Side-chain swaps in a nanobody against a Phenylobacterium response regulator

The surface this nanobody covers is a patch of helices and loops on a response regulator transcription factor from an unclassified Phenylobacterium. Several acidic side chains, a lysine and an arginine surround a small nonpolar area. All structures and outcomes here come from computation, and none is a measurement.

Target: MSNPRPSRPTVIVVDDDDGLRTALRYSLEIEGFNVVTCASGESLLKLALPQTSACLVVDQVLPGISGIDALEVLRERQVDLPAIVITSSPDARLRARTRLADAYLIEKPLLNDLLTRAIRSLLFPSGGPARASANA

Starting nanobody: DVQLVESGGGLVQAGGSLGLSCAASGTIIDGASMGWYRQAPGKQREMVATSNRDGKIDYADSAKGRFTISRDNAKNTVYLQMNSLKPEDTAVYYCNYLRLLGGGWTDDYWGQGTQVTVSS

In silico complex, binder last:
């Protein structure tokens, strides 16, 4: 008796480092995700995004538009997908902006399966009620 | 009002070259992210090349090594030089202007497009 999933969830990865972007695509595809990649915030803002079953993973340090800049634009455009901002050196302002943009922050380096666990937690919350983001 | 006017499109044989330009008026491109996008019939619009507000350049994999984006802020114009053209490059090419206004607000303008047709 077959019980296939109707579709794979999508992870949209934004990072200007070609090597890291390729490695993340490969790793996340092995984990069962459909992966879409962008090299810039500008490209992310032009991408046709799924409305559900997707997670944004955005590097903060990008040429031109930063990760948090791009995410703030998406939120103004009513894109409410789960989002993770990745950074090496978060400061208080970035933490506040990320919280206000209803997103999570993960500090580089991305060790072990930390990113994959975070993505799954956001896409497949265990049986409890969904929690509204505390943005204020 | 803001206008982006693309020019330079046309019919070219495979292996040939075309140079596109996008002249902006009603705004300045310095400090904006500029880009070239294309849409073939029945396909979604896709990024070809971008030049961000600091001049950093990014290319789609399909364009790398064949296309060159450049901008001239003094002439308020962005360019796309396309070499080694292939039939799959056939599309309407659009210029895009993107400027962040803060707080998630943007100015985001498109030109009307220029047709590029590459015959085999």
């Amino acid at each position: 008796m077959s019980n296939p999933r109707p579709s794979r969830p999508t992870v949209i990865v934004v990072d200007d480092d070609d090597g890291l972007r390729t490695a993340l695509r490969y790793s996340l595809e092995i984990e069962g995700f459909n992966v879409v990649t962008c090299a810039s915030g500008e490209s992310l803002l032009k991408l046709a995004l799924p409305q559900t079953s997707a997670c944004l993973v955005v590097d903060q340090v990008l040429p031109g538009i930063s990760g948090i800049d791009a995410l703030e634009v998406l939120r103004e455009r009513q894109v409410d997908l789960p989002a993770i901002v990745i950074t090496s050196s978060p400061d208080a302002r970035l933490r506040a902006r990320t919280r206000l943009a209803d997103a999570y922050l993960i500090e580089k380096p991305l060790l072990n399966d930390l990113l994959t666990r975070a993505i799954r937690s956001l896409l497949f919350p265990s049986g409890g009620p969904a929690r509204a983001s505390a943005n204020a | 009002d803001v206008q982006l006017v693309e020019s330079g499109g046309g019919l070219v044989q495979a292996g040939g070259s075309l140079g596109l330009s996008c002249a902006a008026s009603g705004t300045i491109i310095d400090g904006a992210s500029m880009g070239w996008y294309r849409q073939a019939p029945g396909k979604q619009r896709e990024m070809v090349a971008t030049s961000n507000r600091d001049g950093k350049i990014d290319y789609a994999d399909s364009a790398k090594g064949r296309f060159t984006i450049s901008r001239d802020n003094a002439k308020n114009t962005v360019y796309l030089q396309m070499n080694s053209l292939k039939p799959e490059d056939t599309a309407v090419y659009y210029c895009n202007y993107l400027r962040l206004l803060g707080g998630g607000w943007t100015d985001d303008y498109w030109g009307q497009g220029t047709q590029v047709t590459v015959s085999s």

Numbering runs sequentially along each chain, with no antibody scheme. Initially, the binder's CDR1 meets target Glu42, CDR2 lies along the target's Pro63-Gly64 loop, and CDR3 spans target Lys46, Ile65 and the helix from Asp69 to Arg77. Every swap is on the binder, and each variant is built from and compared with the reference, the best design so far.

Ser33Thr in CDR1 brings predicted binding down from the reference. Like serine, threonine packs against target Glu42 and hydrogen-bonds to it. However, binder Asn52 and Arg53 lose their hydrogen bonds to the backbone of target Pro63 and Gly64, so the extra methyl may disturb how the neighboring CDR2 sits.

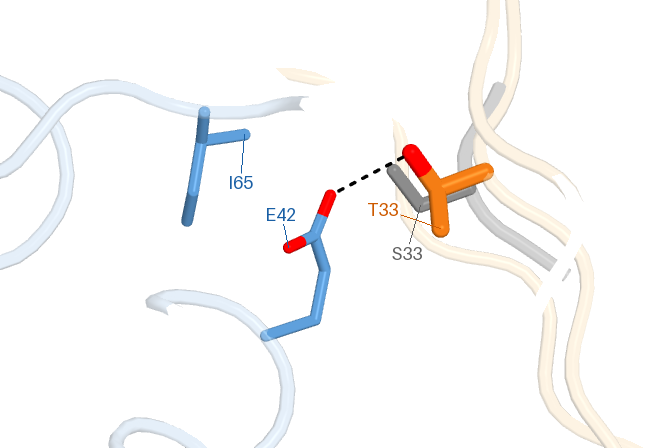
Ser33Thr beside target Glu42 and Ile65, with the old side chain gray, the new one orange and target residues blue. In every panel, a dashed line is a polar contact in that particular model; some don't hold up in repeat predictions, and the text doesn't count them.

Judged against the reference, Asn52Leu + Trp105His greatly diminishes predicted binding. Asn52 in CDR2 hydrogen-bonds to the backbone of target Pro63, which leucine's side chain cannot do. Trp105 in CDR3 rests on target Glu76, and histidine offers a smaller ring. The variant has no reliable pose, and the two effects cannot be separated.

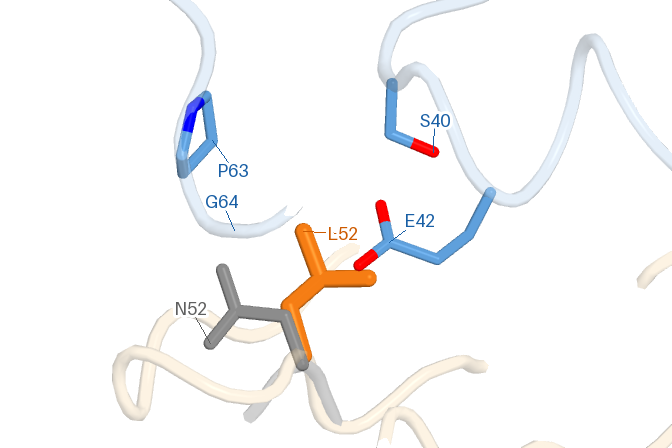
Asn52Leu overlaid on the reference pose, with target Ser40, Glu42, Pro63 and Gly64.

With Ser33Tyr + Asp54Asn, predicted affinity falls far below the reference. Ser33 sits against target Glu42, while Asp54 in CDR2 only grazes target Gly64. Crowding by the tyrosine ring is plausible, but without a trustworthy pose I cannot rule out the lost charge at 54.

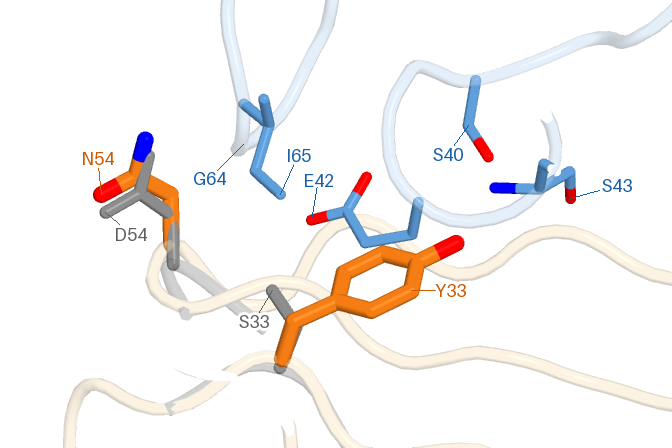
Ser33Tyr + Asp54Asn overlaid on the reference pose, with target Ser40, Glu42, Ser43, Gly64 and Ile65.

For Arg53Gly + Asp58His, both in CDR2, the computed verdict is a roughly equivalent binder. Arg53 forms a salt bridge with target Asp69 and a hydrogen bond to the Gly64 backbone, whereas glycine makes no consistent contact. Asp58 brushes target Ala39, Ser40 and Ser43, but histidine packs on target Phe124 in a different pose. The tie therefore says little about whether the original pose can spare Arg53, and the reference stays.

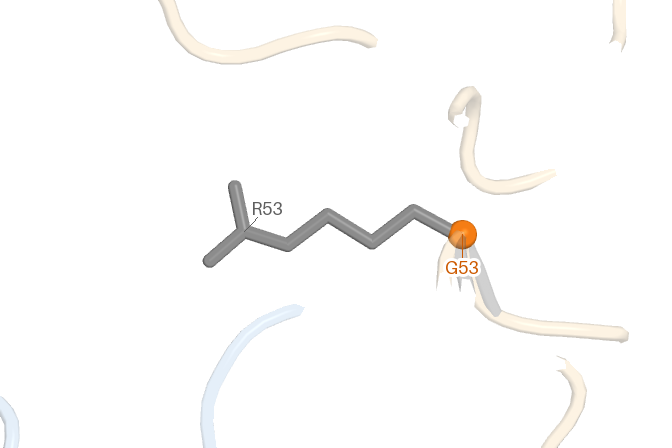
Arg53Gly with the old binder overlaid on the new pose, and no target residue near enough to draw.

Modelling Trp105Lys suggests better binding to the target. Tryptophan only packs against target Glu76. Lysine keeps that packing and adds a salt bridge to the carboxylate, which probably explains the gain. This variant becomes the reference.

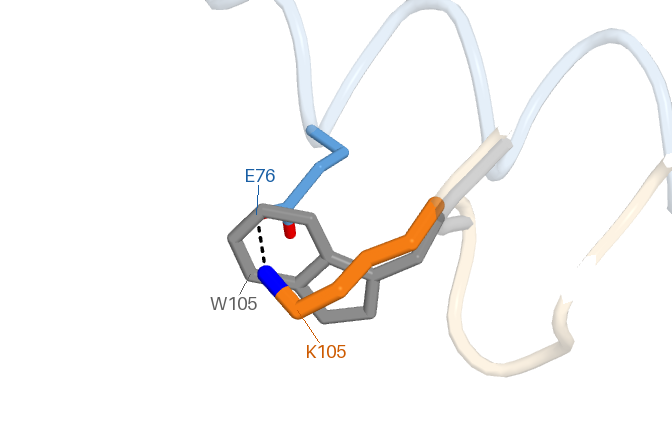
Trp105Lys beside target Glu76.

Leu98Glu + Thr106Asn, both in CDR3, yields a binder predicted to grip far less firmly than the reference. Leu98 packs against target Glu42 and Ile65, an awkward setting for a negative charge. Thr106 packs on target Val73 and hydrogen-bonds to Arg77, and asparagine lacks its methyl. No convincing pose emerges, and either swap could be responsible.

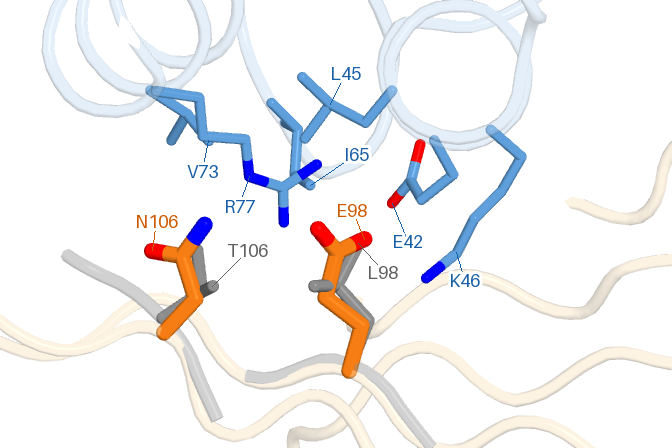
Leu98Glu + Thr106Asn overlaid on the reference pose, with target Glu42, Leu45, Lys46, Ile65, Val73 and Arg77.

Arg53Lys + Leu98Val sends predicted binding sharply down, leaving no dependable pose. Lysine keeps the charge but lacks the guanidinium group that could help Arg53 engage both target Gly64 and Asp69. Valine is shorter than leucine and may fall short of target Ile65. Chemically conservative swaps can still be costly together.

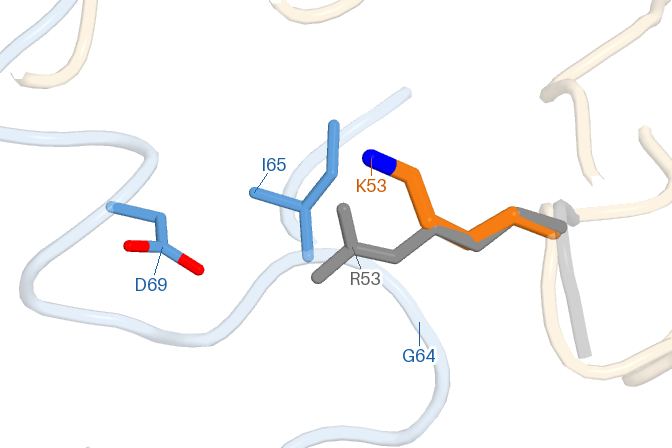
Arg53Lys overlaid on the reference pose, with target Gly64, Ile65 and Asp69.

Against the reference, Thr106Gln + Asp108Glu confers much weaker predicted binding. Thr106 meets target Val73 and Arg77, and Asp108, also in CDR3, forms salt bridges with both target Lys46 and Arg77. Both replacements are longer and may overshoot these partners, though the pose is too uncertain to tell.

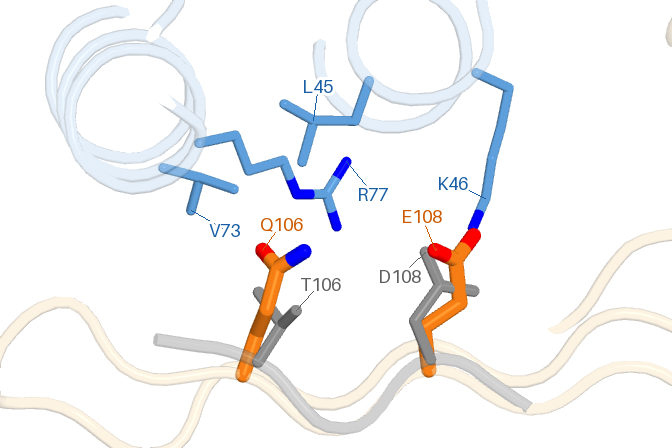
Thr106Gln + Asp108Glu overlaid on the reference pose, with target Leu45, Lys46, Val73 and Arg77.

The predicted affinity of Asp58Leu + Thr106Trp is greatly diminished. Asp58 only skims target Ala39 and Ser43, while tryptophan replaces a compact side chain lying against target Val73 and Arg77 with a bulky one. With no credible pose, I suspect poor fit at 106, although that swap is not tested alone.

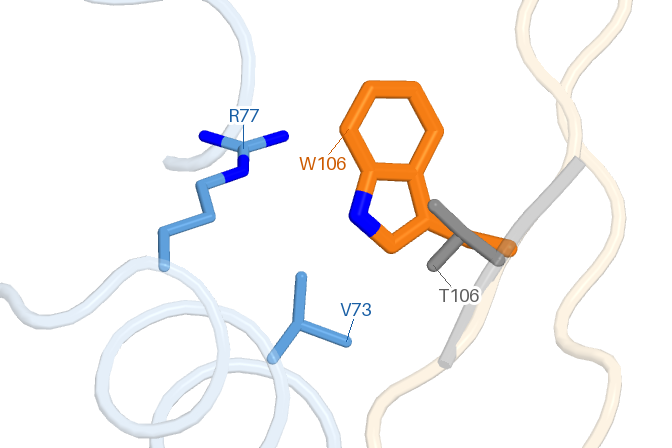
Thr106Trp beside target Val73 and Arg77.

Ser33Thr, now alongside Lys105, comes out as a severely impaired binder in the prediction. The pose shifts, and threonine has no stable contact where serine held target Glu42. Binder Asn52 and Arg53 again lose their hydrogen bonds to the target loop. Position 33 appears to have little tolerance for even one extra methyl.

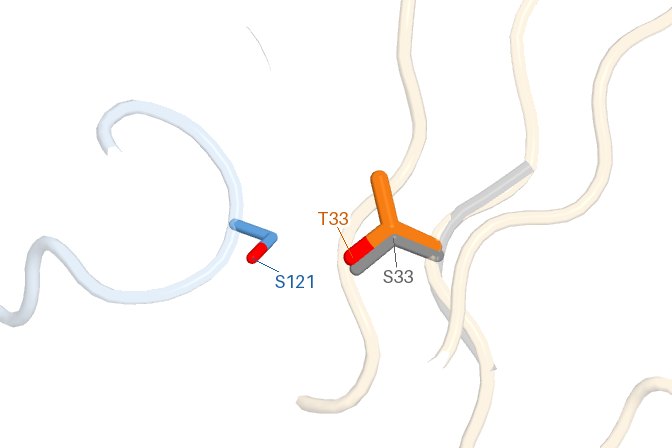
Ser33Thr with the old binder overlaid on the new pose, showing target Ser121.

Modelling Asn96Asp + Gly104Asn, both in CDR3, suggests far poorer binding. Asp96 turns a hydrogen bond with target Lys46 into a salt bridge, and Asn104 packs on target Glu72 and Val73, which glycine hardly reaches. Other CDR3 contacts appear too, but binder Ser33 loses its hydrogen bond to target Glu42, and binder Arg53 lets go of target Gly64. Local gains seem to come at the expense of the other loops.

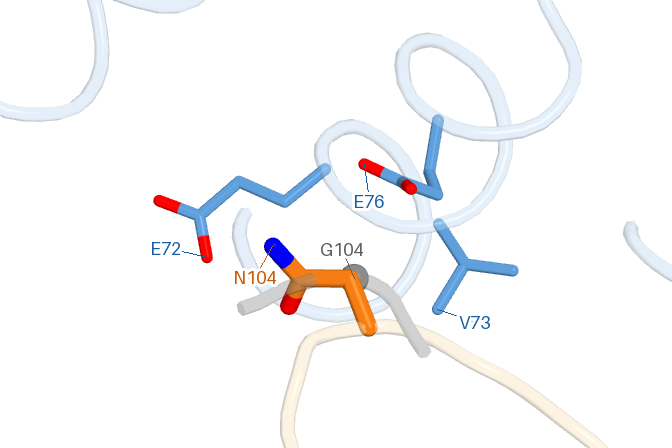
Gly104Asn beside target Glu72, Val73 and Glu76.

Lys105Tyr gives a binder expected to hold the target far more loosely, with no reliable pose. Tyrosine cannot reproduce the salt bridge to target Glu76. That may be only part of the reason, since uncharged tryptophan supports a pose in the starting design.

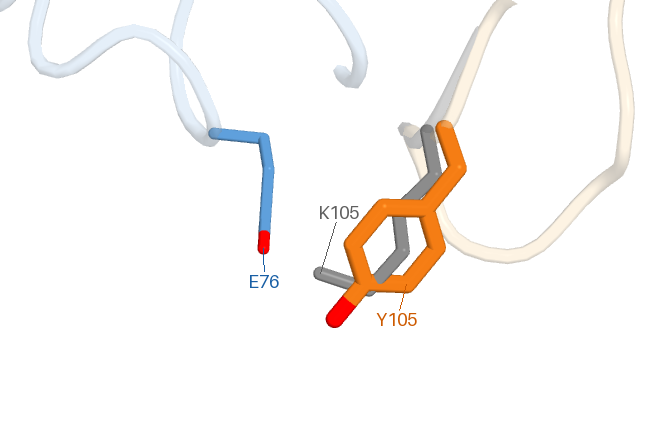
Lys105Tyr beside target Glu76.

Asn52Leu + Asn96Phe sends predicted binding sharply up from the reference. Leu52 gives up the hydrogen bond to target Pro63 and packs against Pro63 and Glu42. Phe96 likewise trades a hydrogen bond for packing on target Lys46, presumably along its hydrocarbon stem. Binder Thr50 now touches target Glu42, while binder Arg53 exchanges its hydrogen bond to Gly64 for one from its own backbone to Glu42 and gains packing on Ile65.

Better nonpolar burial is a reasonable explanation, but neither swap can take the credit alone. Leu52 also appears in the poor His105 variant, so its companions evidently matter. Both swaps join Lys105 in the new reference.

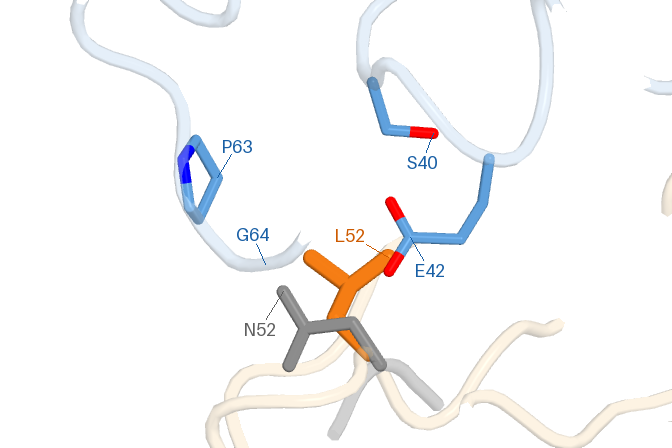
Asn52Leu beside target Ser40, Glu42, Pro63 and Gly64.

Compared with that reference, Lys105Asn confers greatly diminished predicted binding, and no pose is convincing. Asparagine is short and neutral, so it probably supplies neither lysine's salt bridge to target Glu76 nor the packing that lysine and tryptophan share.

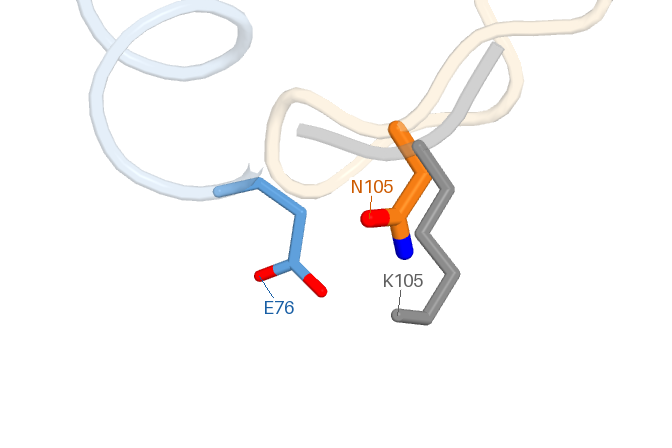
Lys105Asn overlaid on the reference pose, with target Glu76.

With Asp58Tyr, predicted affinity drops below the reference. Asp58 now hydrogen-bonds to target Ser40, and tyrosine replaces that bond with packing on target Ala39 and Pro63. Binder Leu52 and Arg53 gain contacts with target Gly64, while Thr50 and the Arg53 backbone lose theirs with target Glu42. The ring seems to draw CDR2 away from that glutamate.

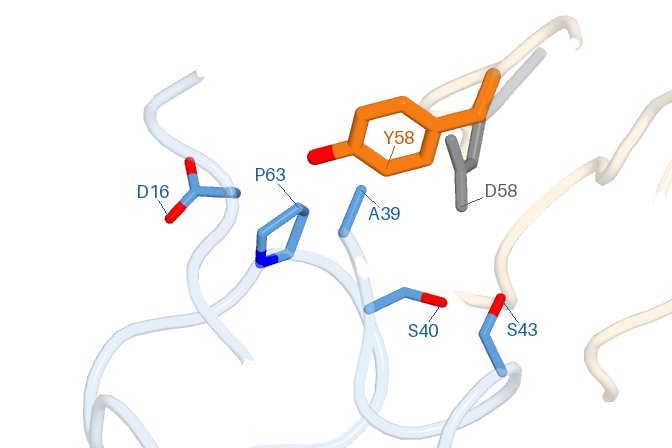
Asp58Tyr beside target Asp16, Ala39, Ser40, Ser43 and Pro63.

The best design overall is Asn52Leu + Asn96Phe + Trp105Lys, with a confidently modelled interface and far better predicted binding than the start.

Final nanobody: DVQLVESGGGLVQAGGSLGLSCAASGTIIDGASMGWYRQAPGKQREMVATSLRDGKIDYADSAKGRFTISRDNAKNTVYLQMNSLKPEDTAVYYCFYLRLLGGGKTDDYWGQGTQVTVSS

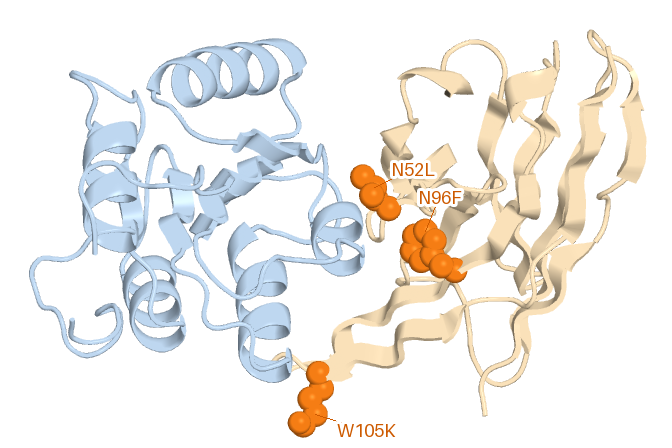
The final complex, with the target pale blue, the binder pale orange and the changed side chains as orange spheres.

For this target, the predictions favor nonpolar packing flanked by well-placed charges. On the binder, that means leucines at 98 and 100 over target Ile65, and Leu52 together with Phe96 against target Glu42, Pro63 and Lys46. Framework Tyr37 and Trp110 also cover that lysine. The favored charges are binder Lys105 facing target Glu76, Arg53 facing Asp69, and Asp108 between Lys46 and Arg77.

The predictions also favor small polar side chains at binder Ser33 for target Glu42, Asp58 for Ser40, and Thr106 for Val73 and Arg77. They argue against added bulk at 33, tyrosine at 58, and tyrosine or asparagine at 105. Changing 98, 106 or 108 looks risky too, though that evidence comes only from paired swaps. Above all, they disfavor gaining a local contact while loosening the hold on target Glu42 and the Pro63-Gly64 loop.